Editing a minibinder against an SRPBCC family protein

The target is an SRPBCC family protein from Actinomycetes.

Target sequence: MGVTAVEVRRVIAGDPRQVYELIADVTRMSEWSPESAGAEWISGAPGAVGSTFRGHNRRAWARWSTTCTVIAADPGRRFAFVVEDGGIAGRPGATWEFEIFARPGGCEVVERTVDSRSRFYRSLTWVTTGVQRRSARNRQTMQQTLAALAYFVENDHGH

Starting binder: SEEAERDVEAMRRFAERQGVPLDPAKNPRFRAAVDFLARLEPDIPAEEMSLAEIYRRLENMTDEEYEAYQDEMEEAGEAIEAAQ

Folding the sequences together gives this model.
Amino acid sequence: MGVTAVEVRRVIAGDPRQVYELIADVTRMSEWSPESAGAEWISGAPGAVGSTFRGHNRRAWARWSTTCTVIAADPGRRFAFVVEDGGIAGRPGATWEFEIFARPGGCEVVERTVDSRSRFYRSLTWVTTGVQRRSARNRQTMQQTLAALAYFVENDHGH
Amino acid sequence: SEEAERDVEAMRRFAERQGVPLDPAKNPRFRAAVDFLARLEPDIPAEEMSLAEIYRRLENMTDEEYEAYQDEMEEAGEAIEAAQ
């Protein structure tokens, strides 16, 4: 019964607040996350702690959705949510977190995921979605997310 | 156990929301999973393995067994996708 934790980081030549606003707008998640097909807010004030959203995902022939709750929202510094699917009393679902640190000329974004769900639940998630959330694969997709954010911020707007 | 029952129910709800059967005859990934488990501990045929029994087997694996399981599932997933 193992907890997996993966962390990636990237320096982005962009304003910390701008980067935060892109990350916290889950309706744009498909622009950065390789497996996202979109998201919409369900309840609460969008982007606020306690608000919930539905994430839509796609891989090859499979489609699946997750329900997520925002657990941290500190503009320009930190945005985090928990995937409620597979959470049970005493053992939360997977968490995803972005921390943003101001740096000369921009910021450094740190993306983390921590998954304490059972081996059973994680394995059968693969059965339903085709996606196995192993550390190496998580690292790759997380790096791709940060690269897409950096590309957008550094090339598309200059603002 | 109570934890096992909660996890099984959570998975049933997730699979139902996705519209995906947890049935080895209809889901080749589920087939691959139960086939591995039946080889590891061959007292229950793959076709008769309940979600509770799947839970027990996965949670009781050694780290080495679980890594082997994950490797085989990754290979099976690639084969399934290549055939589609």

All structures and binding outcomes here are computed by a model rather than measured.

The first variant is R6E/D71A. The binder's Arg6 rests against the target's Ile88, and Asp71 forms a salt bridge with the target's Arg134. Once these edits are made, the predicted interaction is strengthened. Glu6 keeps the Ile88 contact and adds a hydrogen bond to the target's Ala89 backbone, while Ala71 gives up the bridge. An acid may suit the area near the target's Arg91 better than another arginine. Both edits enter the parent, the best design so far.

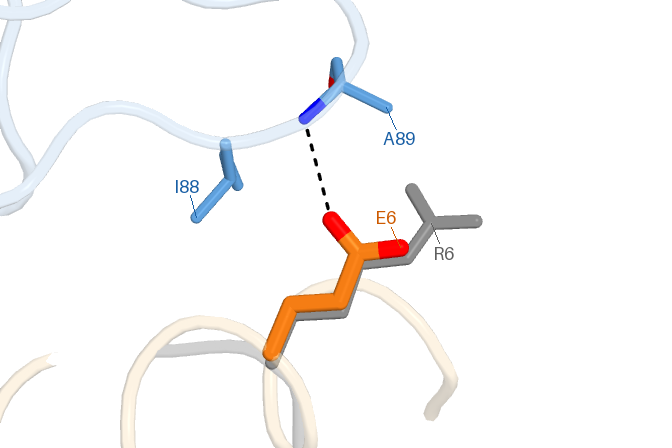
R6E, with the old side chain gray, the new one orange, and the target's Ile88 and Ala89 blue. In every panel, a dashed line is a polar contact in that particular model; the description keeps to bonds found in a majority of the models.

Next comes M11A/D63E. Met11 lies against the target's Phe120, Tyr121 and Leu124, and Asp63 pairs with its Arg119. Judged against the parent, this variant's modelled hold is neither firmer nor looser. Alanine reaches the same residues and glutamate keeps the salt bridge, so methionine's length seems dispensable. The parent stays.

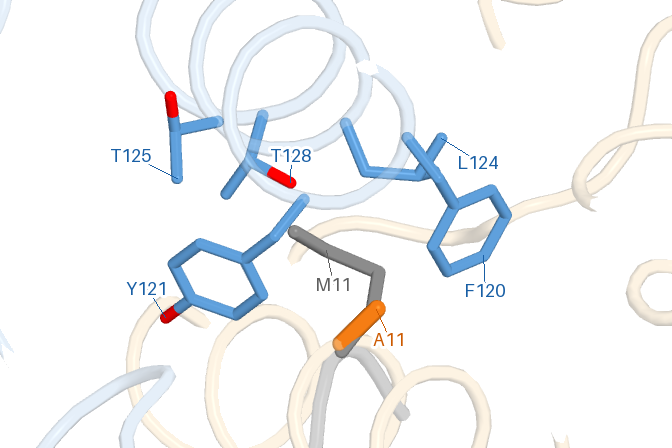
M11A beside the target's Phe120, Tyr121 and Leu124.

P21E/A71D changes a loop proline and restores the original aspartate at 71. Neither outgoing residue has a steady target contact. Predicted binding stays put. Glu21 finds no partner, and Asp71 regains its bridge to the target's Arg134, apparently a pairing of little value.

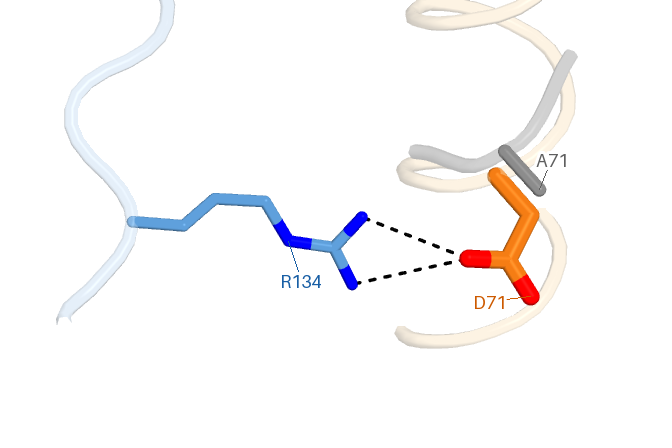
A71D with the target's Arg134.

V34T/L40G replaces two hydrophobic residues in the binder's second helix, neither in lasting contact with the target. With these edits, the computed interaction is preserved. Thr34 and Gly40 also stay clear of the target, which probably explains the indifference.

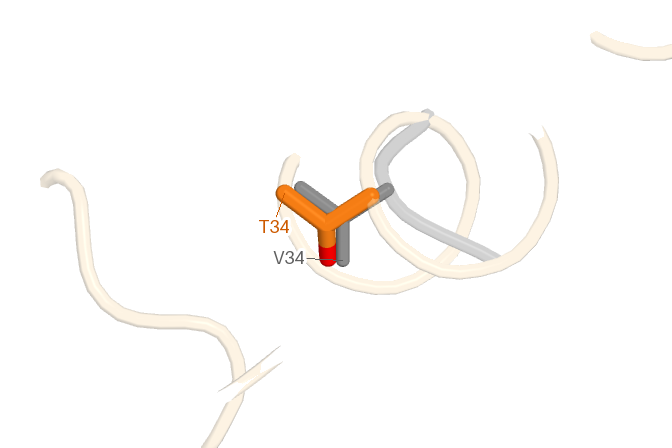
V34T, with no target residue near enough to draw.

In L51P/E81W, the outgoing Leu51 grazes the target's Phe120 and Leu124, and Glu81 leans on its Trp61. The predicted hold matches the parent's. Pro51 still brushes Phe120 and Trp81 meets Trp61, but a large aromatic ring seems to offer little at this edge.

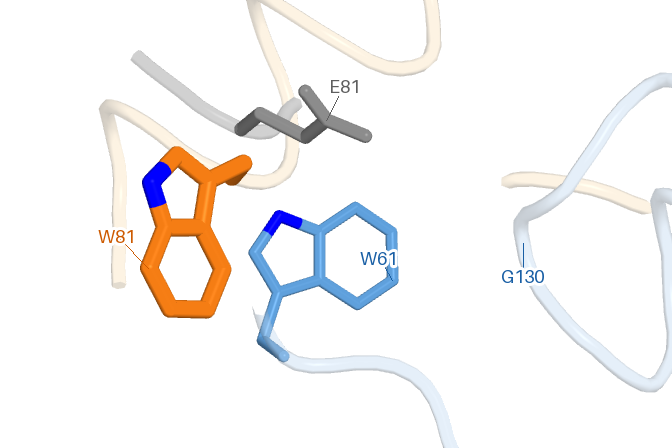
E81W near the target's Trp61 and Gly130.

V20T/R29L alters Val20, which touches the target's Thr128, and Arg29, which lies along its Trp126, Val127 and Gly130. Modelled binding is about the same. Thr20 adds a hydrogen bond to the Thr128 backbone, while Leu29 retains only Val127. The gain and loss may cancel, or both may be minor.

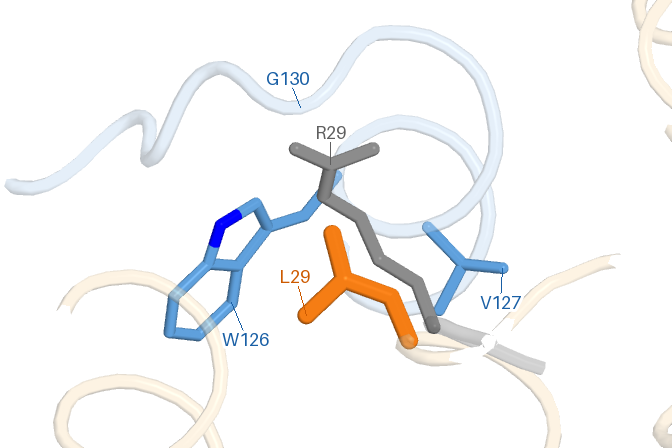
R29L alongside the target's Trp126, Val127 and Gly130.

The next variant is D7L/V20A. Asp7 forms a salt bridge with the target's Arg91, hydrogen bonds to its Ser118 and touches its Phe120, while Val20 meets its Thr128. After these edits, the predicted interaction is undermined. Ala20 still reaches Thr128. Leu7 contacts the target's Ile88 and Phe120 but can make neither polar bond, which is the likelier cause of the loss.

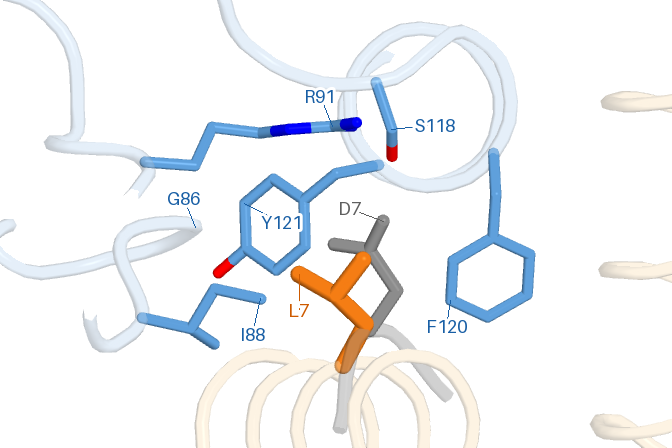
D7L among the target's Ile88, Arg91, Ser118 and Phe120.

E3R/L58F reverses the charge of Glu3, which touches the target's Ile88 and pairs with its Arg91, and enlarges Leu58, which sits against its Phe120. The computed hold is no firmer or looser than the parent's. Arg3 now faces a like charge in Arg91, while Phe58 spreads across the target's Arg119, Phe120, Ser123 and Leu124. The wider packing may offset the repulsion.

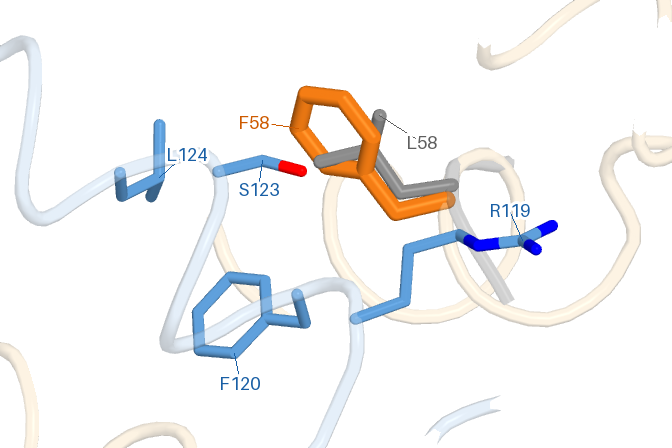
L58F with the target's Arg119, Phe120, Ser123 and Leu124.

F14Y/L58Y introduces two tyrosines. Phe14 nestles among the target's Trp64, Asp85, Tyr121, Thr128 and Thr129, and Leu58 meets its Phe120. Predicted binding goes down. Tyr14 gains the target's Thr125 but loses Trp64 and Thr129, and Tyr58 covers what phenylalanine did. The binder's Tyr69 also loses its hydrogen bond to the target's Ser123. Since a ring at 58 was tolerated, the added hydroxyls are suspects, as burying one without a partner is costly.

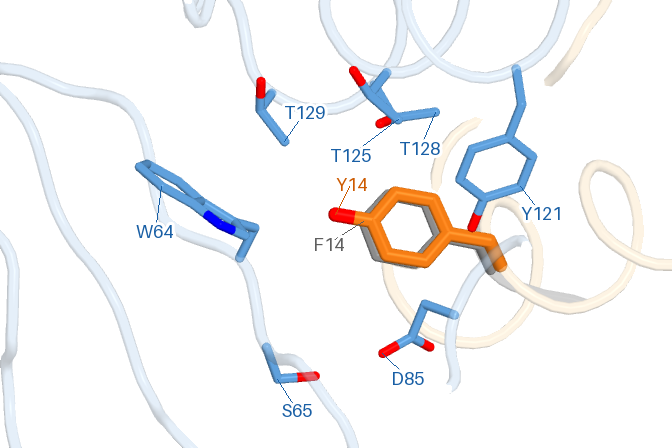
F14Y amid the target's Trp64, Asp85, Tyr121, Thr125, Thr128 and Thr129.

In E6S/Q18F, both outgoing residues hydrogen bond to the target's backbone: Glu6 at Ala89, beside its Ile88 contact, and Gln18 at Ser65, while touching Trp64. Once the edits are in, the modelled interaction is severely undermined. Ser6 only skims the target's Arg91, Phe18 has no steady contact, and other contacts along the binder's first helix disappear. That helix has probably lost a tether near each end.

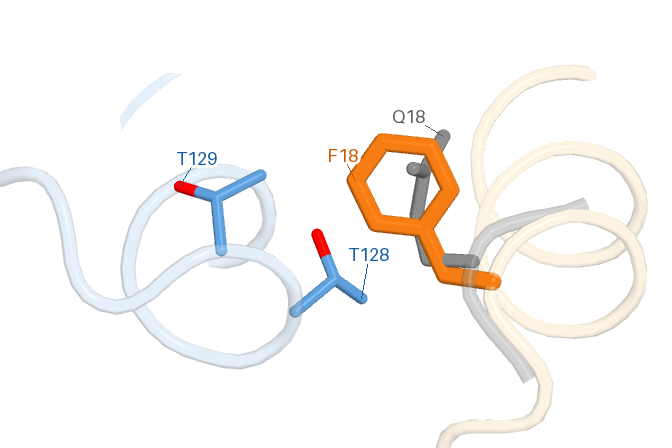
Q18F near the target's Thr128 and Thr129, with the old binder laid onto the new pose.

I54T/E74R changes Ile54, which touches the target's Phe120, and Glu74, which pairs with its Arg134. Against the parent, the predicted hold is much the same. Thr54 keeps the Phe120 contact, and Arg74 puts a positive charge near Arg134. As with position 71, pairing with this arginine appears optional.

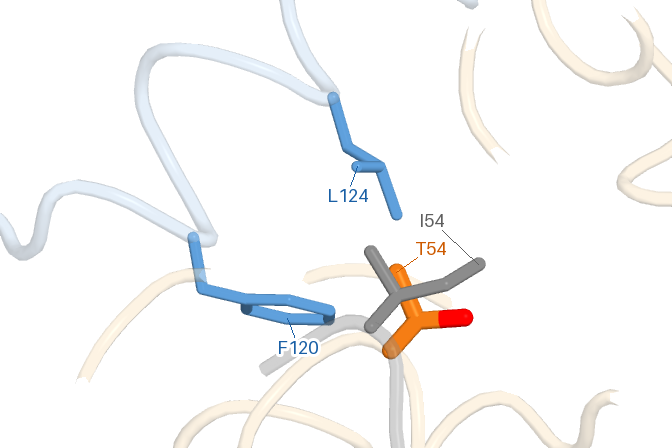
I54T beside the target's Phe120 and Leu124.

M11A/P21E combines two edits seen earlier. Met11 contacts the target's Phe120, Tyr121 and Leu124, and Pro21 has no steady partner. Computed binding goes up. Ala11 keeps those neighbors and Glu21 makes no lasting contact. Elsewhere, the binder's Phe14, Leu22 and Arg29 gain contacts with the target's Thr125, Leu124 and Trp126 backbone, respectively. A smaller residue may let the helices settle closer, but M11A/D63E showed the same shifts with no benefit, so contacts don't explain the difference. This variant becomes the parent.

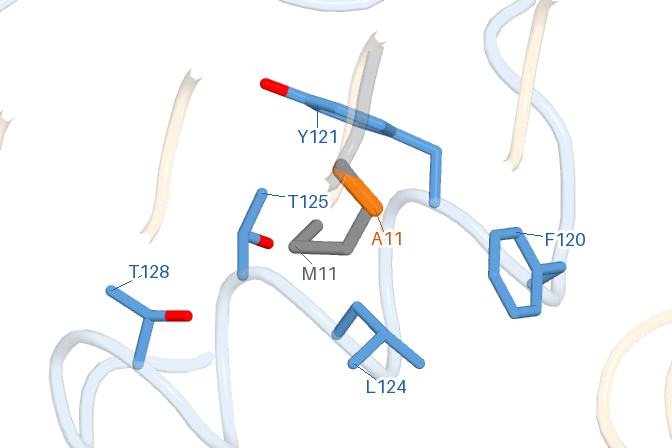
M11A with the target's Phe120, Tyr121, Leu124, Thr125 and Thr128.

L22I/Y69R replaces Leu22, now against the target's Leu124, and Tyr69, which lies on its Ser123 and hydrogen bonds to it. With this pair, the predicted interaction is greatly weakened. Neither new residue keeps a steady contact, and the binder's Asp7 and Ala11 slip off the target's Phe120. Arginine lacks tyrosine's ring and brings positive charge to an arginine-rich target, a plausible cause, though the isoleucine may contribute.

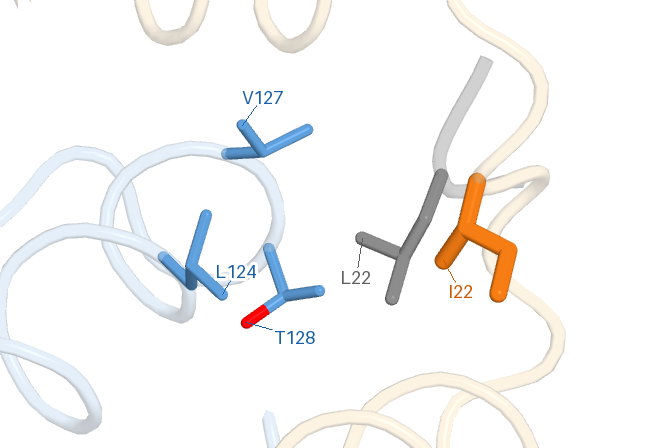
L22I near the target's Leu124, Val127 and Thr128.

L51A/Q84L edits two marginal contacts: Leu51 brushes the target's Phe120 and Leu124, and the terminal Gln84 grazes its Trp61. The modelled hold is on a par with the parent's. Ala51 still skims Phe120 and Leu84 finds no steady partner, suggesting that neither position bears much load.

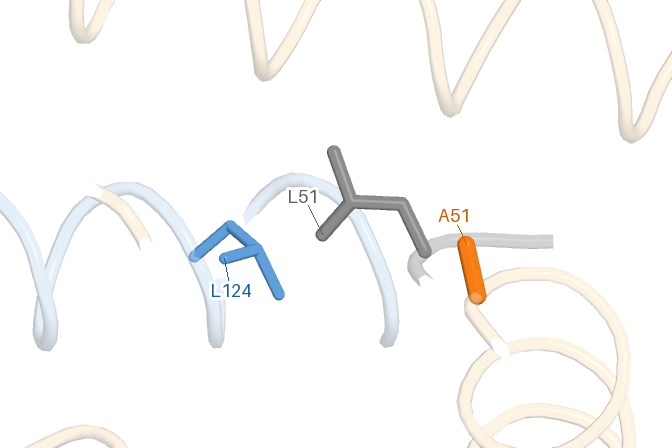
L51A near the target's Leu124.

In L22K/D63E, the outgoing Leu22 touches the target's Leu124, and Asp63 pairs with its Arg119. Predicted binding goes up, and both edits are kept. Glu63 preserves the salt bridge, while Lys22 leaves Leu124 and just brushes the target's Thr128. The binder's first helix resettles, with Asp7, Phe14 and Ala15 newly meeting the target's Tyr121, Val131 and Thr128, respectively, though Phe14 leaves Tyr121 and Glu6 loses its backbone bond. The new seating may be what helps. Giving up Leu124 is evidently tolerable, which points further toward Y69R in the earlier loss.

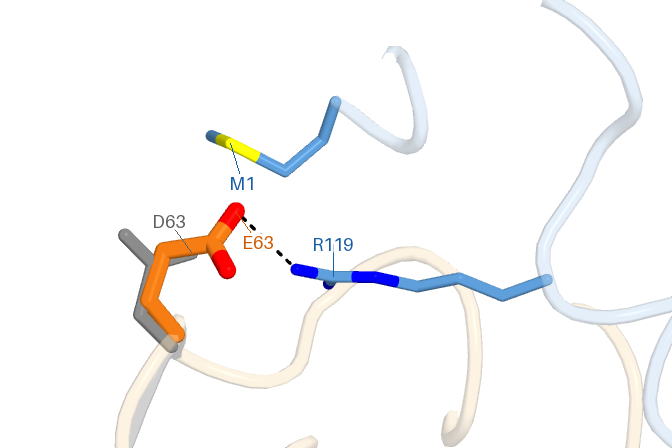
D63E with the target's Met1 and Arg119, the old binder laid onto the new pose.

This variant, R6E/M11A/P21E/L22K/D63E/D71A relative to the start, is the best overall. It is predicted to bind far better than the starting design, with a confidently modelled interface.

Final binder: SEEAEEDVEAARRFAERQGVEKDPAKNPRFRAAVDFLARLEPDIPAEEMSLAEIYRRLENMTEEEYEAYQAEMEEAGEAIEAAQ

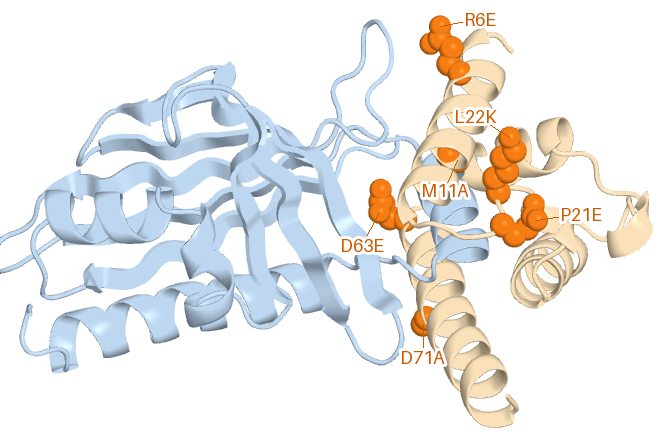
The final complex, with the target pale blue, the binder pale orange and side chains that differ from the start as orange spheres.

The predictions favor a binder that wraps the target's helix from Arg119 to Thr129 in mostly hydrophobic side chains. Binder residues Val8, Ile54, Tyr55 and Leu58 surround the target's Phe120, a small Ala11 suffices against its Tyr121 and Leu124, and Phe14 fits beside its Trp64 and Thr129. Polar anchors frame that core: acids at binder positions 6 and 7 near the target's Ile88 and Arg91, Gln18 at its Ser65 backbone, an acid at 63 for its Arg119, and Tyr69 on its Ser123.

Because edits came in pairs, each position's role is an inference. Still, the predictions argue against leucine at binder position 7, tyrosines at 14 and 58 together, removing Glu6 and Gln18 together, and arginine at 69. They leave more freedom at positions 34, 40, 51, 81 and 84, and in the acids facing the target's Arg134.